The target is an antitoxin SocA-like Panacea domain-containing protein from Candidatus Avisuccinivibrio stercorigallinarum, possibly just one domain of it. The binder is a nanobody of 114 residues. Every structure and binding outcome here is computed, not measured.

Target sequence: MKAQDLAYAIIDYAQRQRRPVNNISLQHLLFCCALSNYAAREGRLIEDEAFEAWSHGPVIRNIYVEFAHCGARDISKRFDKVQLMPANITKTLNYWLQRGPWDLIDRTCIRNGAWDRSRDPYVRTIIPESYIQEDAQTYGI

Starting nanobody: QVQLVESGGGLVQVGGSLRLSCVVSGSDFSSYAAGWYRQAPGKRREMVADILTDDETFYAGSVKGRFTISRDNAKKTSYLQMNNVKPEDTGVYYCRLSNYKSYWGQGTQVTVSS

Co-folded model of the target and the binder:
């Protein structure tokens, strides 16, 4: 899927579950979806953009910039139509939307995981897809 | 006040079975996801299994196919059936309730011996 199509589908799904998300939670959820797709052996989910290692977690830069105007508030953008998500991705979102923000961080910011190994004090580095695939093998979700 | 009480821990031989129970009081249990986590000494707490409000289940890769989580909303109880246990399953097992906030039990020790 394209990153923007998935981001819009996630925001719409979360609103329908009455669990709207802010920009930071959206970034963690995007990463959790990417992990789930590797864990389901479906390969790379987000085809057109890479995750970067930011101080607060893995981020897709263009998606973060699009919703930066929301600050820490929940994203209120509404959608008439969104792209259909694979069933394994919908299952993953149902799990993580019933969690707290700490649970998302625990999944995405694993010590010595993809994000942690890619961090740099001076630059926002790209997280290699091979590292994300390794993280997906560590946990069942 | 929400309280979670684990029971069923103890000593079990490699390859054996054990059933953990978590009885919840002071909440509407059915509106929470129920989970089991474990912690070995010197290690961080890890997810073992979760069961959601719609009864969907999720497992850590290391326990999938061996452990089964279930819930009984009428008894406000969650269960972890542990089958074919391994030495790496040794640790303190904590039950958890979550929806927006998390509540944790005090833990029950499981020790797998050969």
């Amino acid at each position: 899927m394209k990153a923007q199509d998935l981001a819009y589908a996630i925001i719409d799904y979360a609103q329908r579950q009455r669990r709207p998300v802010n920009n930071i939670s959206l970034q963690h959820l995007l990463f959790c979806c990417a992990l789930s797709n590797y864990a389901a052996r479906e390969g790379r989910l987000i085809e057109d953009e890479a995750f970067e290692a930011w101080s607060h977690g893995p981020v897709i830069r263009n998606i973060y910039v699009e919703f930066a105007h929301c600050g820490a508030r929940d994203i209120s953008k509404r959608f008439d139509k969104v792209q259909l998500m694979p069933a394994n991705i919908t299952k993953t979102l149902n799990y993580w939307l019933q969690r707290g923000p700490w649970d998302l961080i625990d999944r995405t910011c694993i010590r010595n995981g993809a994000w942690d190994r890619s961090r740099d004090p001076y630059v926002r580095t790209i997280i290699p897809e091979s590292y994300i695939q390794e993280d997906a093998q560590t946990y069942g979700i | 006040q929400v309280q979670l009480v684990e029971s069923g821990g103890g000593l079990v031989q490699v390859g054996g079975s054990l059933r953990l129970s978590c009885v919840v009081s002071g909440s509407d249990f059915s509106s929470y996801a129920a989970g089991w986590y474990r912690q070995a000494p010197g290690k961080r707490r890890e997810m073992v299994a979760d069961i959601l409000t719609d009864d969907e289940t999720f497992y850590a890769g290391s326990v999938k196919g061996r452990f089964t989580i279930s819930r009984d909303n009428a008894k406000k109880t969650s269960y972890l059936q542990m089958n074919n246990v391994k030495p790496e399953d040794t640790g303190v097992y904590y039950c958890r309730l979550s929806n927006y906030k998390s509540y944790w039990g005090q833990g029950t020790q499981v020790t797998v011996s050969s």

Numbering runs sequentially along each chain and follows no antibody scheme. The starting design sits against a target helix and the loop after it. In the binder's CDR2, Asp50 packs against and hydrogen-bonds to target Tyr95 and forms a salt bridge with target Arg99. Leu52 and Phe58 of the binder also lean on that tyrosine, while its Glu56 pairs with target Lys91. From CDR3, Arg96 reaches target Asp103. All substitutions are in the binder, and each round builds on the best design so far, initially this one.

Round 1 tries p.Tyr59Ala + p.Arg96Pro. Tyr59 has no steady target contact; Arg96 pairs with target Asp103 but lies near the like charge of target Arg99. Is a colleague right to expect poorer binding?

Result: Yes, binding is predicted to weaken, and the starting design stays. The variant has no reliable pose. Proline cannot form the salt bridge and may distort the base of CDR3, though losing Tyr59 could also matter.

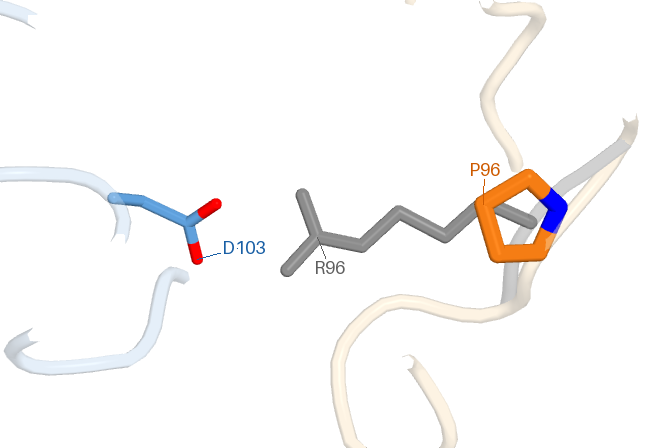
Close-up of p.Arg96Pro laid onto the earlier design's pose near target Asp103, with the old side chain gray, the new one orange and target residues blue. Only one of the repeated predictions is pictured each time, with dashes for its possible hydrogen bonds; the text follows the consensus of the predictions, so the two can differ.

Round 2 makes p.Ala33Gly + p.Ser98Asn. Ala33, in CDR1, and Ser98, in CDR3, both just graze target Gln98 and Arg99. Is this a neutral change?

Result: No, it is predicted to be detrimental and is dropped. The binder's placement becomes uncertain. Such light contacts explain little, though glycine may loosen CDR1 or asparagine may fit poorly.

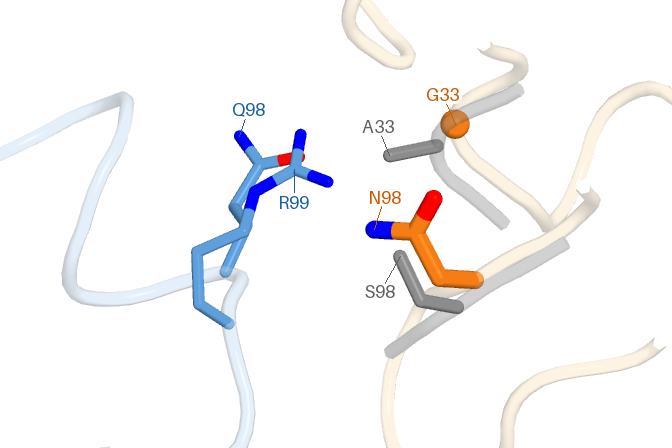
Close-up of p.Ala33Gly + p.Ser98Asn with target Gln98 and Arg99.

Round 3 brings p.Leu52Gln + p.Phe58Leu. Leu52 rests on target Asn94, Tyr95 and Gln98, and Phe58 on target Lys91, Tyr95 and Ile141. Which binds more tightly, this variant or the best design so far?

Result: The best design so far, by prediction. No dependable binding mode emerges. A polar side chain at 52 and a smaller one at 58 probably thin the hydrophobic cover around target Tyr95.

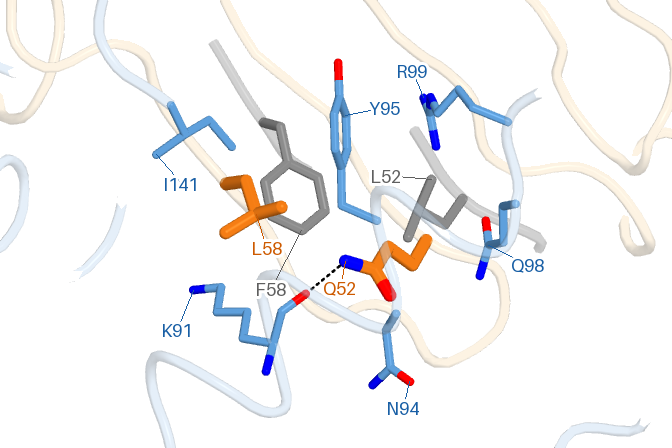
Close-up of p.Leu52Gln + p.Phe58Leu with target Lys91, Asn94, Tyr95, Gln98 and Ile141.

Round 4 combines p.Leu52His + p.Arg96Tyr, replacing the leucine on the target helix and the arginine paired with target Asp103. True or false: binding changes very little?

Result: False; predicted binding deteriorates, and the variant, which cannot be placed with confidence, is discarded. Histidine is more polar than leucine, and tyrosine has no charge to offer the aspartate. Either could be responsible.

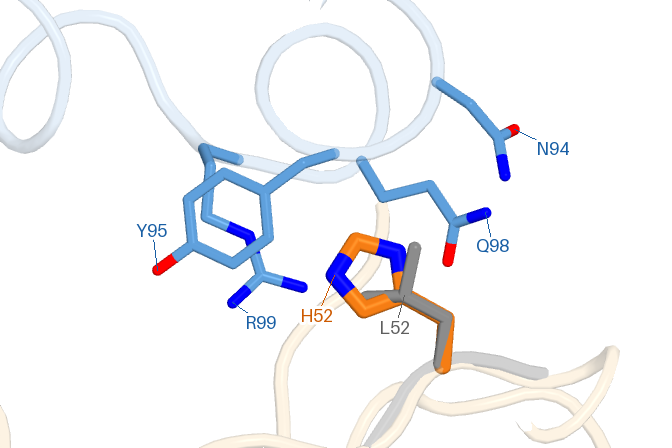
Close-up of p.Leu52His laid onto the earlier design's pose, with target Asn94, Tyr95, Gln98 and Arg99.

Round 5 tests p.Thr53Gln + p.Phe58Leu. Thr53, in CDR2, only brushes target Gln98, while Phe58 lies against target Lys91, Tyr95 and Ile141. Does the pair help or hurt?

Result: It hurts predicted binding and leaves the pose unresolved, so the starting design remains. Leucine at 58 has now appeared in two weaker variants, suggesting that the broad aromatic ring matters, though it is not changed alone in either.

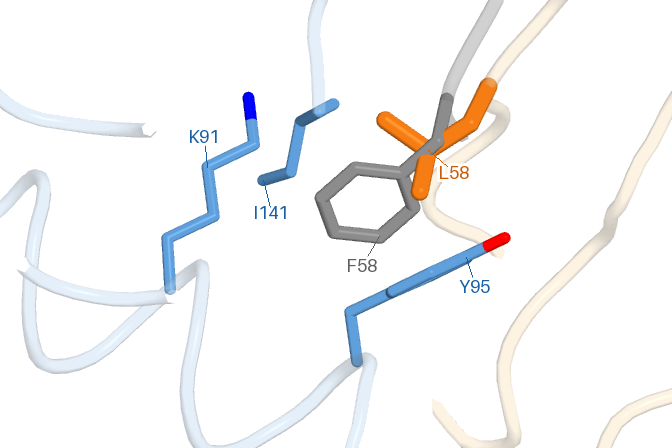
Close-up of p.Phe58Leu with target Lys91, Tyr95 and Ile141.

Round 6 introduces p.Glu56Asp + p.Ser98Thr. Glu56 forms the salt bridge with target Lys91, and Ser98 sits at the fringe of target Gln98 and Arg99. Does this strengthen binding?

Result: Yes, predicted binding is far stronger, and both substitutions are carried forward. The shorter Asp56 now scarcely reaches the lysine, but Thr98 hydrogen-bonds to target Arg99. Binder Asn99 gains a hydrogen bond to target Arg19, and binder Tyr100 a backbone-to-backbone one with target Gln98. Threonine's branched side chain may steady CDR3 against the target, although the two substitutions share the credit.

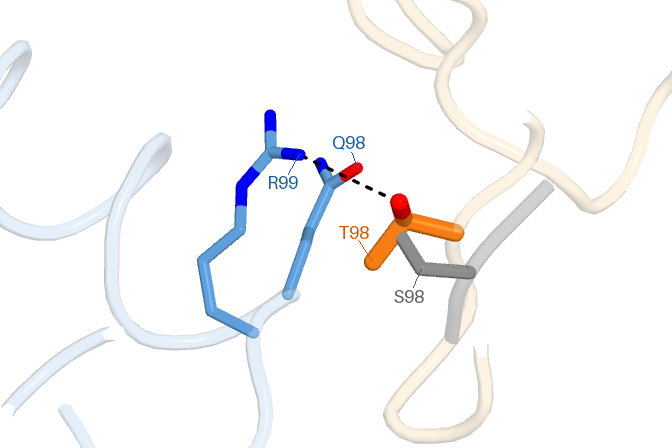
Close-up of p.Ser98Thr with target Gln98 and Arg99.

Round 7 applies p.Asp50Tyr + p.Phe58Met. Asp50 engages target Tyr95 and Arg99, and Phe58 covers the same tyrosine along with target Lys91 and Ile141. Would you agree with a colleague who expects weaker binding?

Result: Your colleague matches the prediction: binding is far weaker, with no trustworthy pose, and the round 6 design stands. A bulky, neutral tyrosine cannot replace the salt bridge, and flexible methionine probably packs less snugly than a flat ring.

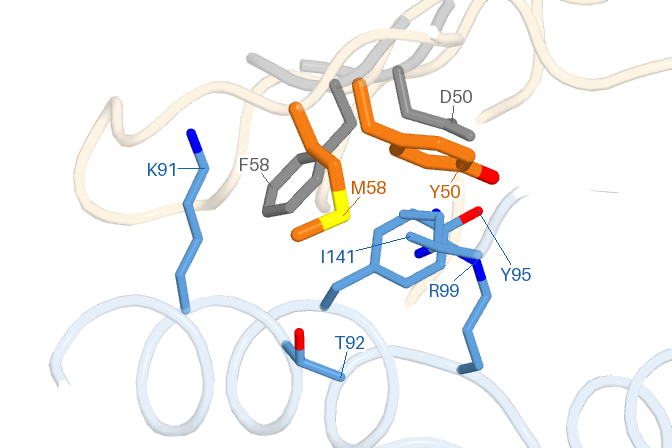
Close-up of p.Asp50Tyr + p.Phe58Met with target Lys91, Tyr95, Arg99 and Ile141.

Round 8 pairs p.Asp50His + p.Asn99Thr. Asp50 holds target Tyr95 and Arg99, while Asn99, in CDR3, hydrogen-bonds to target Arg19. Is the change neutral for binding?

Result: No, it is predicted to be highly detrimental and is not kept. The complex is left poorly defined. Histidine removes the negative charge facing target Arg99, and threonine may be too short to reach target Arg19.

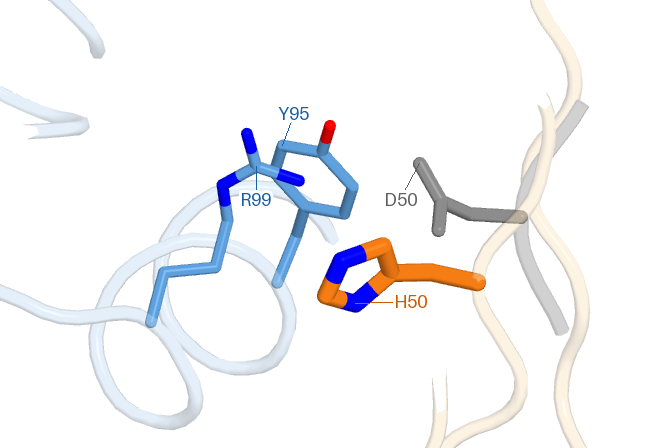
Close-up of p.Asp50His with target Tyr95 and Arg99.

Round 9 makes p.Asp28Ile + p.Tyr100Ala. Asp28, in CDR1, has no lasting target contact. Tyr100 bonds through its backbone to target Gln98 and packs against target Arg99, Gly100 and Pro101. Does the variant or the best design so far bind more tightly?

Result: The variant is predicted to, and both substitutions are kept. Ala100 retains the backbone bond without the ring's packing, Ile28 stays clear of the target, and binder Thr98 loses its hydrogen bond to target Arg99. The contacts do not explain the gain, but they suggest that neither the ring nor that threonine bond is essential.

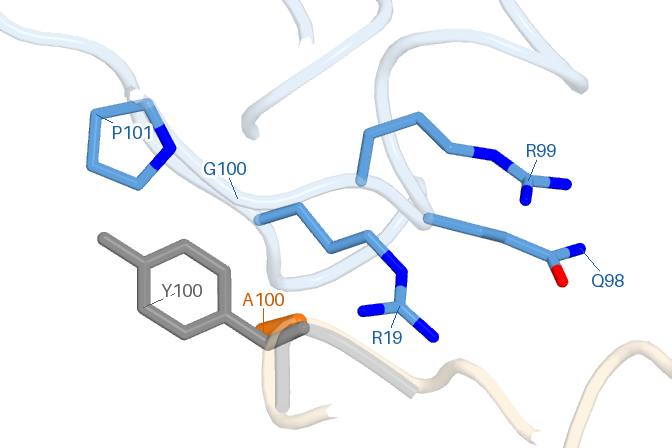
Close-up of p.Tyr100Ala with target Gln98, Arg99, Gly100 and Pro101.

Round 10 restores two starting residues with p.Thr98Ser + p.Ala100Tyr. Thr98 currently packs against target Arg99, and Ala100 makes the backbone bond to target Gln98. True or false: binding hardly changes?

Result: False; predicted binding deteriorates sharply, and the round 9 design stays. Yet Ser98 hydrogen-bonds to target Arg99, Tyr100 packs on target Gly100 and Pro101 while losing the backbone bond, and binder Leu52 gains packing on target Gln98. Since tyrosine served well enough beside threonine in round 6, the missing threonine methyl group is a plausible cause.

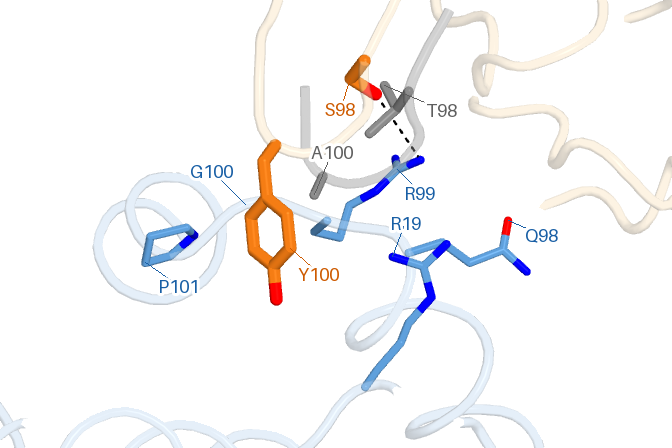
Close-up of p.Thr98Ser + p.Ala100Tyr with target Gln98, Arg99, Gly100 and Pro101.

Round 11 tries p.Asp50Glu + p.Ala100Val. Asp50 has its hydrogen bond and packing with target Tyr95 and its salt bridge with target Arg99; Ala100 bonds to the backbone of target Gln98. Do these modest enlargements help or hurt?

Result: They hurt predicted binding badly and are dropped. Glu50 keeps the packing and salt bridge but loses the hydrogen bond, while Val100 keeps the backbone bond. Charge alone may not suffice at 50, where the longer acid could fit poorly, though branched valine might also strain CDR3.

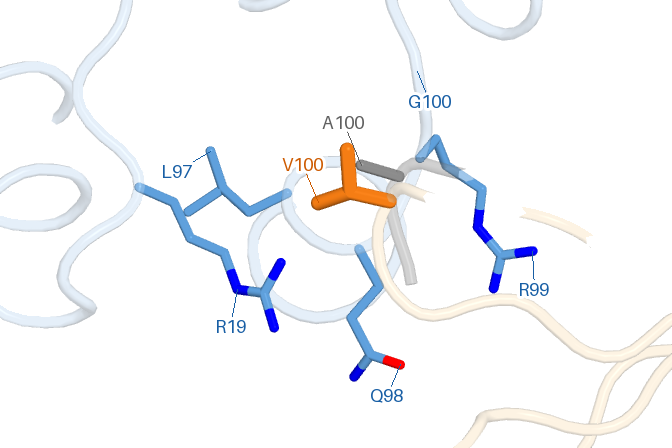
Close-up of p.Ala100Val with target Arg19, Gln98, Arg99 and Gly100.

Round 12 tests p.Asp50Trp + p.Phe58Val. Both old residues pack on target Tyr95, with Asp50 also reaching target Arg99 and Phe58 reaching target Lys91 and Ile141. Does binding get stronger?

Result: No, it is predicted to get far weaker, and the variant is set aside without a credible pose. Tryptophan probably crowds a site suited to a small acid, while valine would leave much of the ring's space empty.

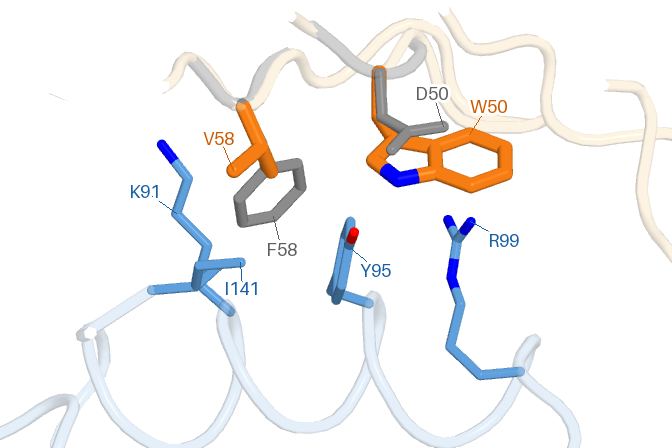
Close-up of p.Asp50Trp + p.Phe58Val laid onto the earlier design's pose, with target Lys91, Tyr95, Arg99 and Ile141.

Round 13 brings p.Thr53Ser + p.Ala100Gln. Thr53 makes glancing contact with target Gln98, the residue whose backbone Ala100 bonds to. Is a colleague right to think this variant binds more poorly?

Result: No, predicted binding is comparable, so the round 9 design is retained. Ser53 still only grazes the target. Gln100 keeps the backbone bond and adds hydrogen bonds to the backbones of target Leu97 and Arg99, while binder Asp50 loses its hydrogen bond to target Tyr95. Gains and losses may cancel, and losing that same bond probably does not fully explain round 11.

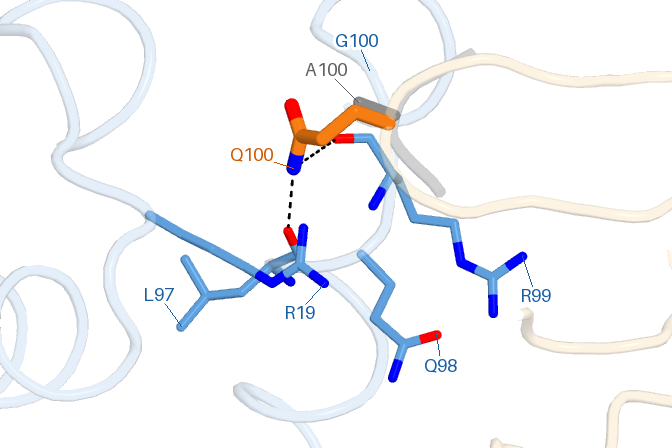
Close-up of p.Ala100Gln with target Leu97, Gln98 and Arg99.

Round 14 makes p.Asp54Asn + p.Lys101Asp. Neither Asp54, in CDR2, nor Lys101, in CDR3, touches the target consistently. Is this a neutral change?

Result: No, it is predicted to be beneficial, and both substitutions are carried forward. Neither new residue makes steady contact, and binder Asp56 loses a salt bridge it had formed with target Lys91 in the preceding best design. Direct contacts do not account for the gain. A more negative CDR3 might suit the nearby target Arg19 and Arg99.

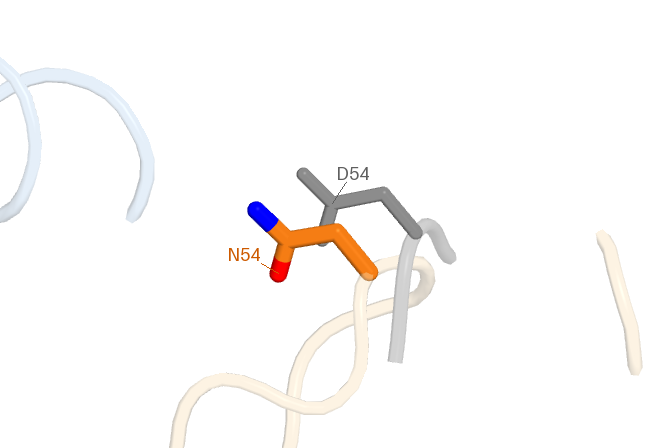
Close-up of p.Asp54Asn, with no target residue near enough to be drawn.

Round 15 combines p.Asp56Tyr + p.Tyr59Ile. Asp56 packs against target Lys91, and Tyr59 now skims target Tyr139, Gly140 and Ile141. Which binds more tightly, the variant or the best design so far?

Result: The best design so far, by a wide predicted margin, and it stays. The variant finds no convincing placement. A large neutral ring may suit the lysine less than an acid does, or replacing Tyr59 may unsettle the strand carrying binder Phe58.

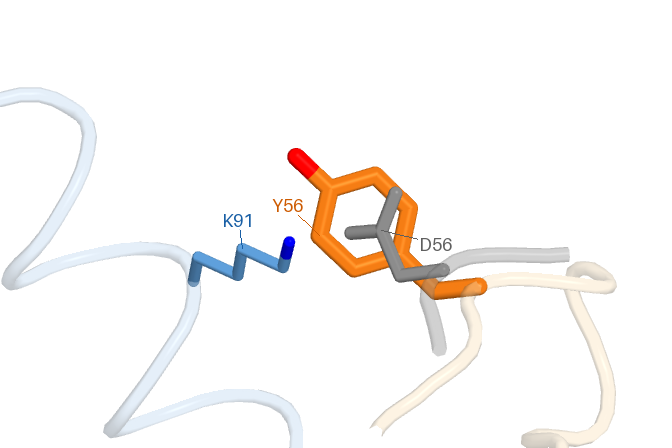
Close-up of p.Asp56Tyr with target Lys91.

Round 16 applies p.Thr98Ser + p.Ala100Tyr to the round 14 design, where Thr98 rests on target Arg99 and Ala100 bonds to the backbone of target Gln98. True or false: this makes little difference?

Result: False; predicted binding falls steeply, and the pair is dropped. Ser98 hydrogen-bonds to target Arg99 and the backbone of target Gln98. Tyr100 forms backbone bonds with target Gln98 and Gly100 and packs on target Gly100 and Pro101, while binder Ala33 and Leu52 gain packing on target Gln98. These richer contacts do not explain the loss. The backbone bond survives this time, leaving the absent threonine as a likely but unproven cause.

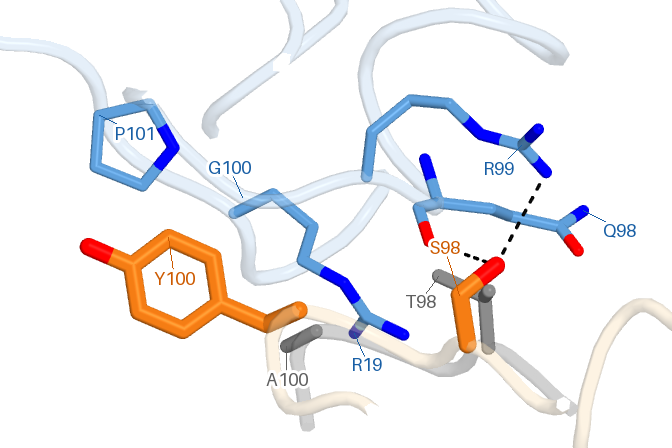
Close-up of p.Thr98Ser + p.Ala100Tyr with target Gln98, Arg99, Gly100 and Pro101.

The overall best is the round 14 design, carrying p.Asp28Ile + p.Asp54Asn + p.Glu56Asp + p.Ser98Thr + p.Tyr100Ala + p.Lys101Asp. It is predicted to bind far better than the start, with a confidently modelled interface.

Final nanobody: QVQLVESGGGLVQVGGSLRLSCVVSGSIFSSYAAGWYRQAPGKRREMVADILTNDDTFYAGSVKGRFTISRDNAKKTSYLQMNNVKPEDTGVYYCRLTNADSYWGQGTQVTVSS

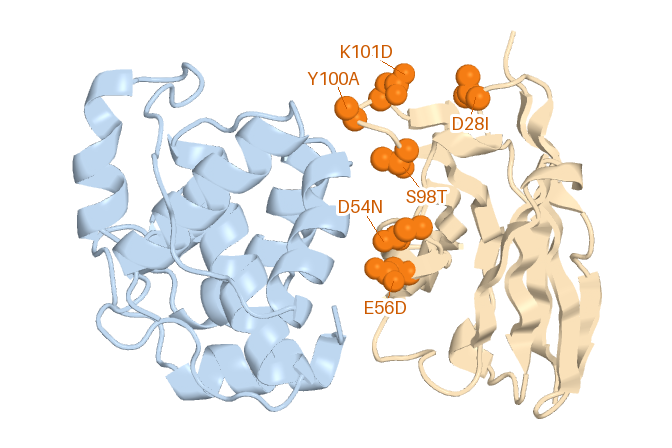
The whole final complex, with the target pale blue, the binder pale orange and side chains that differ from the start as orange spheres.

The predictions favor a binder that surrounds target Tyr95 with a short acid at 50, which also pairs with target Arg99, a hydrophobic leucine at 52 and an aromatic ring at 58. In the framework, binder Met47 adds packing on target Tyr95 and Ile141, and binder Gly61 bonds backbone to backbone with target Tyr139. A small acid at 56 suits target Lys91, even without a salt bridge.

In CDR3, they favor arginine at 96 for target Asp103, threonine at 98 against target Arg99, and asparagine at 99 for target Arg19. Binder position 100 works through its backbone bond to target Gln98, so alanine is enough and glutamine appears tolerated. Ile28, Asn54 and Asp101 accompany predicted gains without steady contact.

Because substitutions come in pairs, each preference is an inference. The predictions argue against enlarging or neutralizing binder Asp50, making position 52 polar, removing the ring at 58 or the charge at 96, and returning to Ser98 with Tyr100, however many extra contacts that pair appears to make.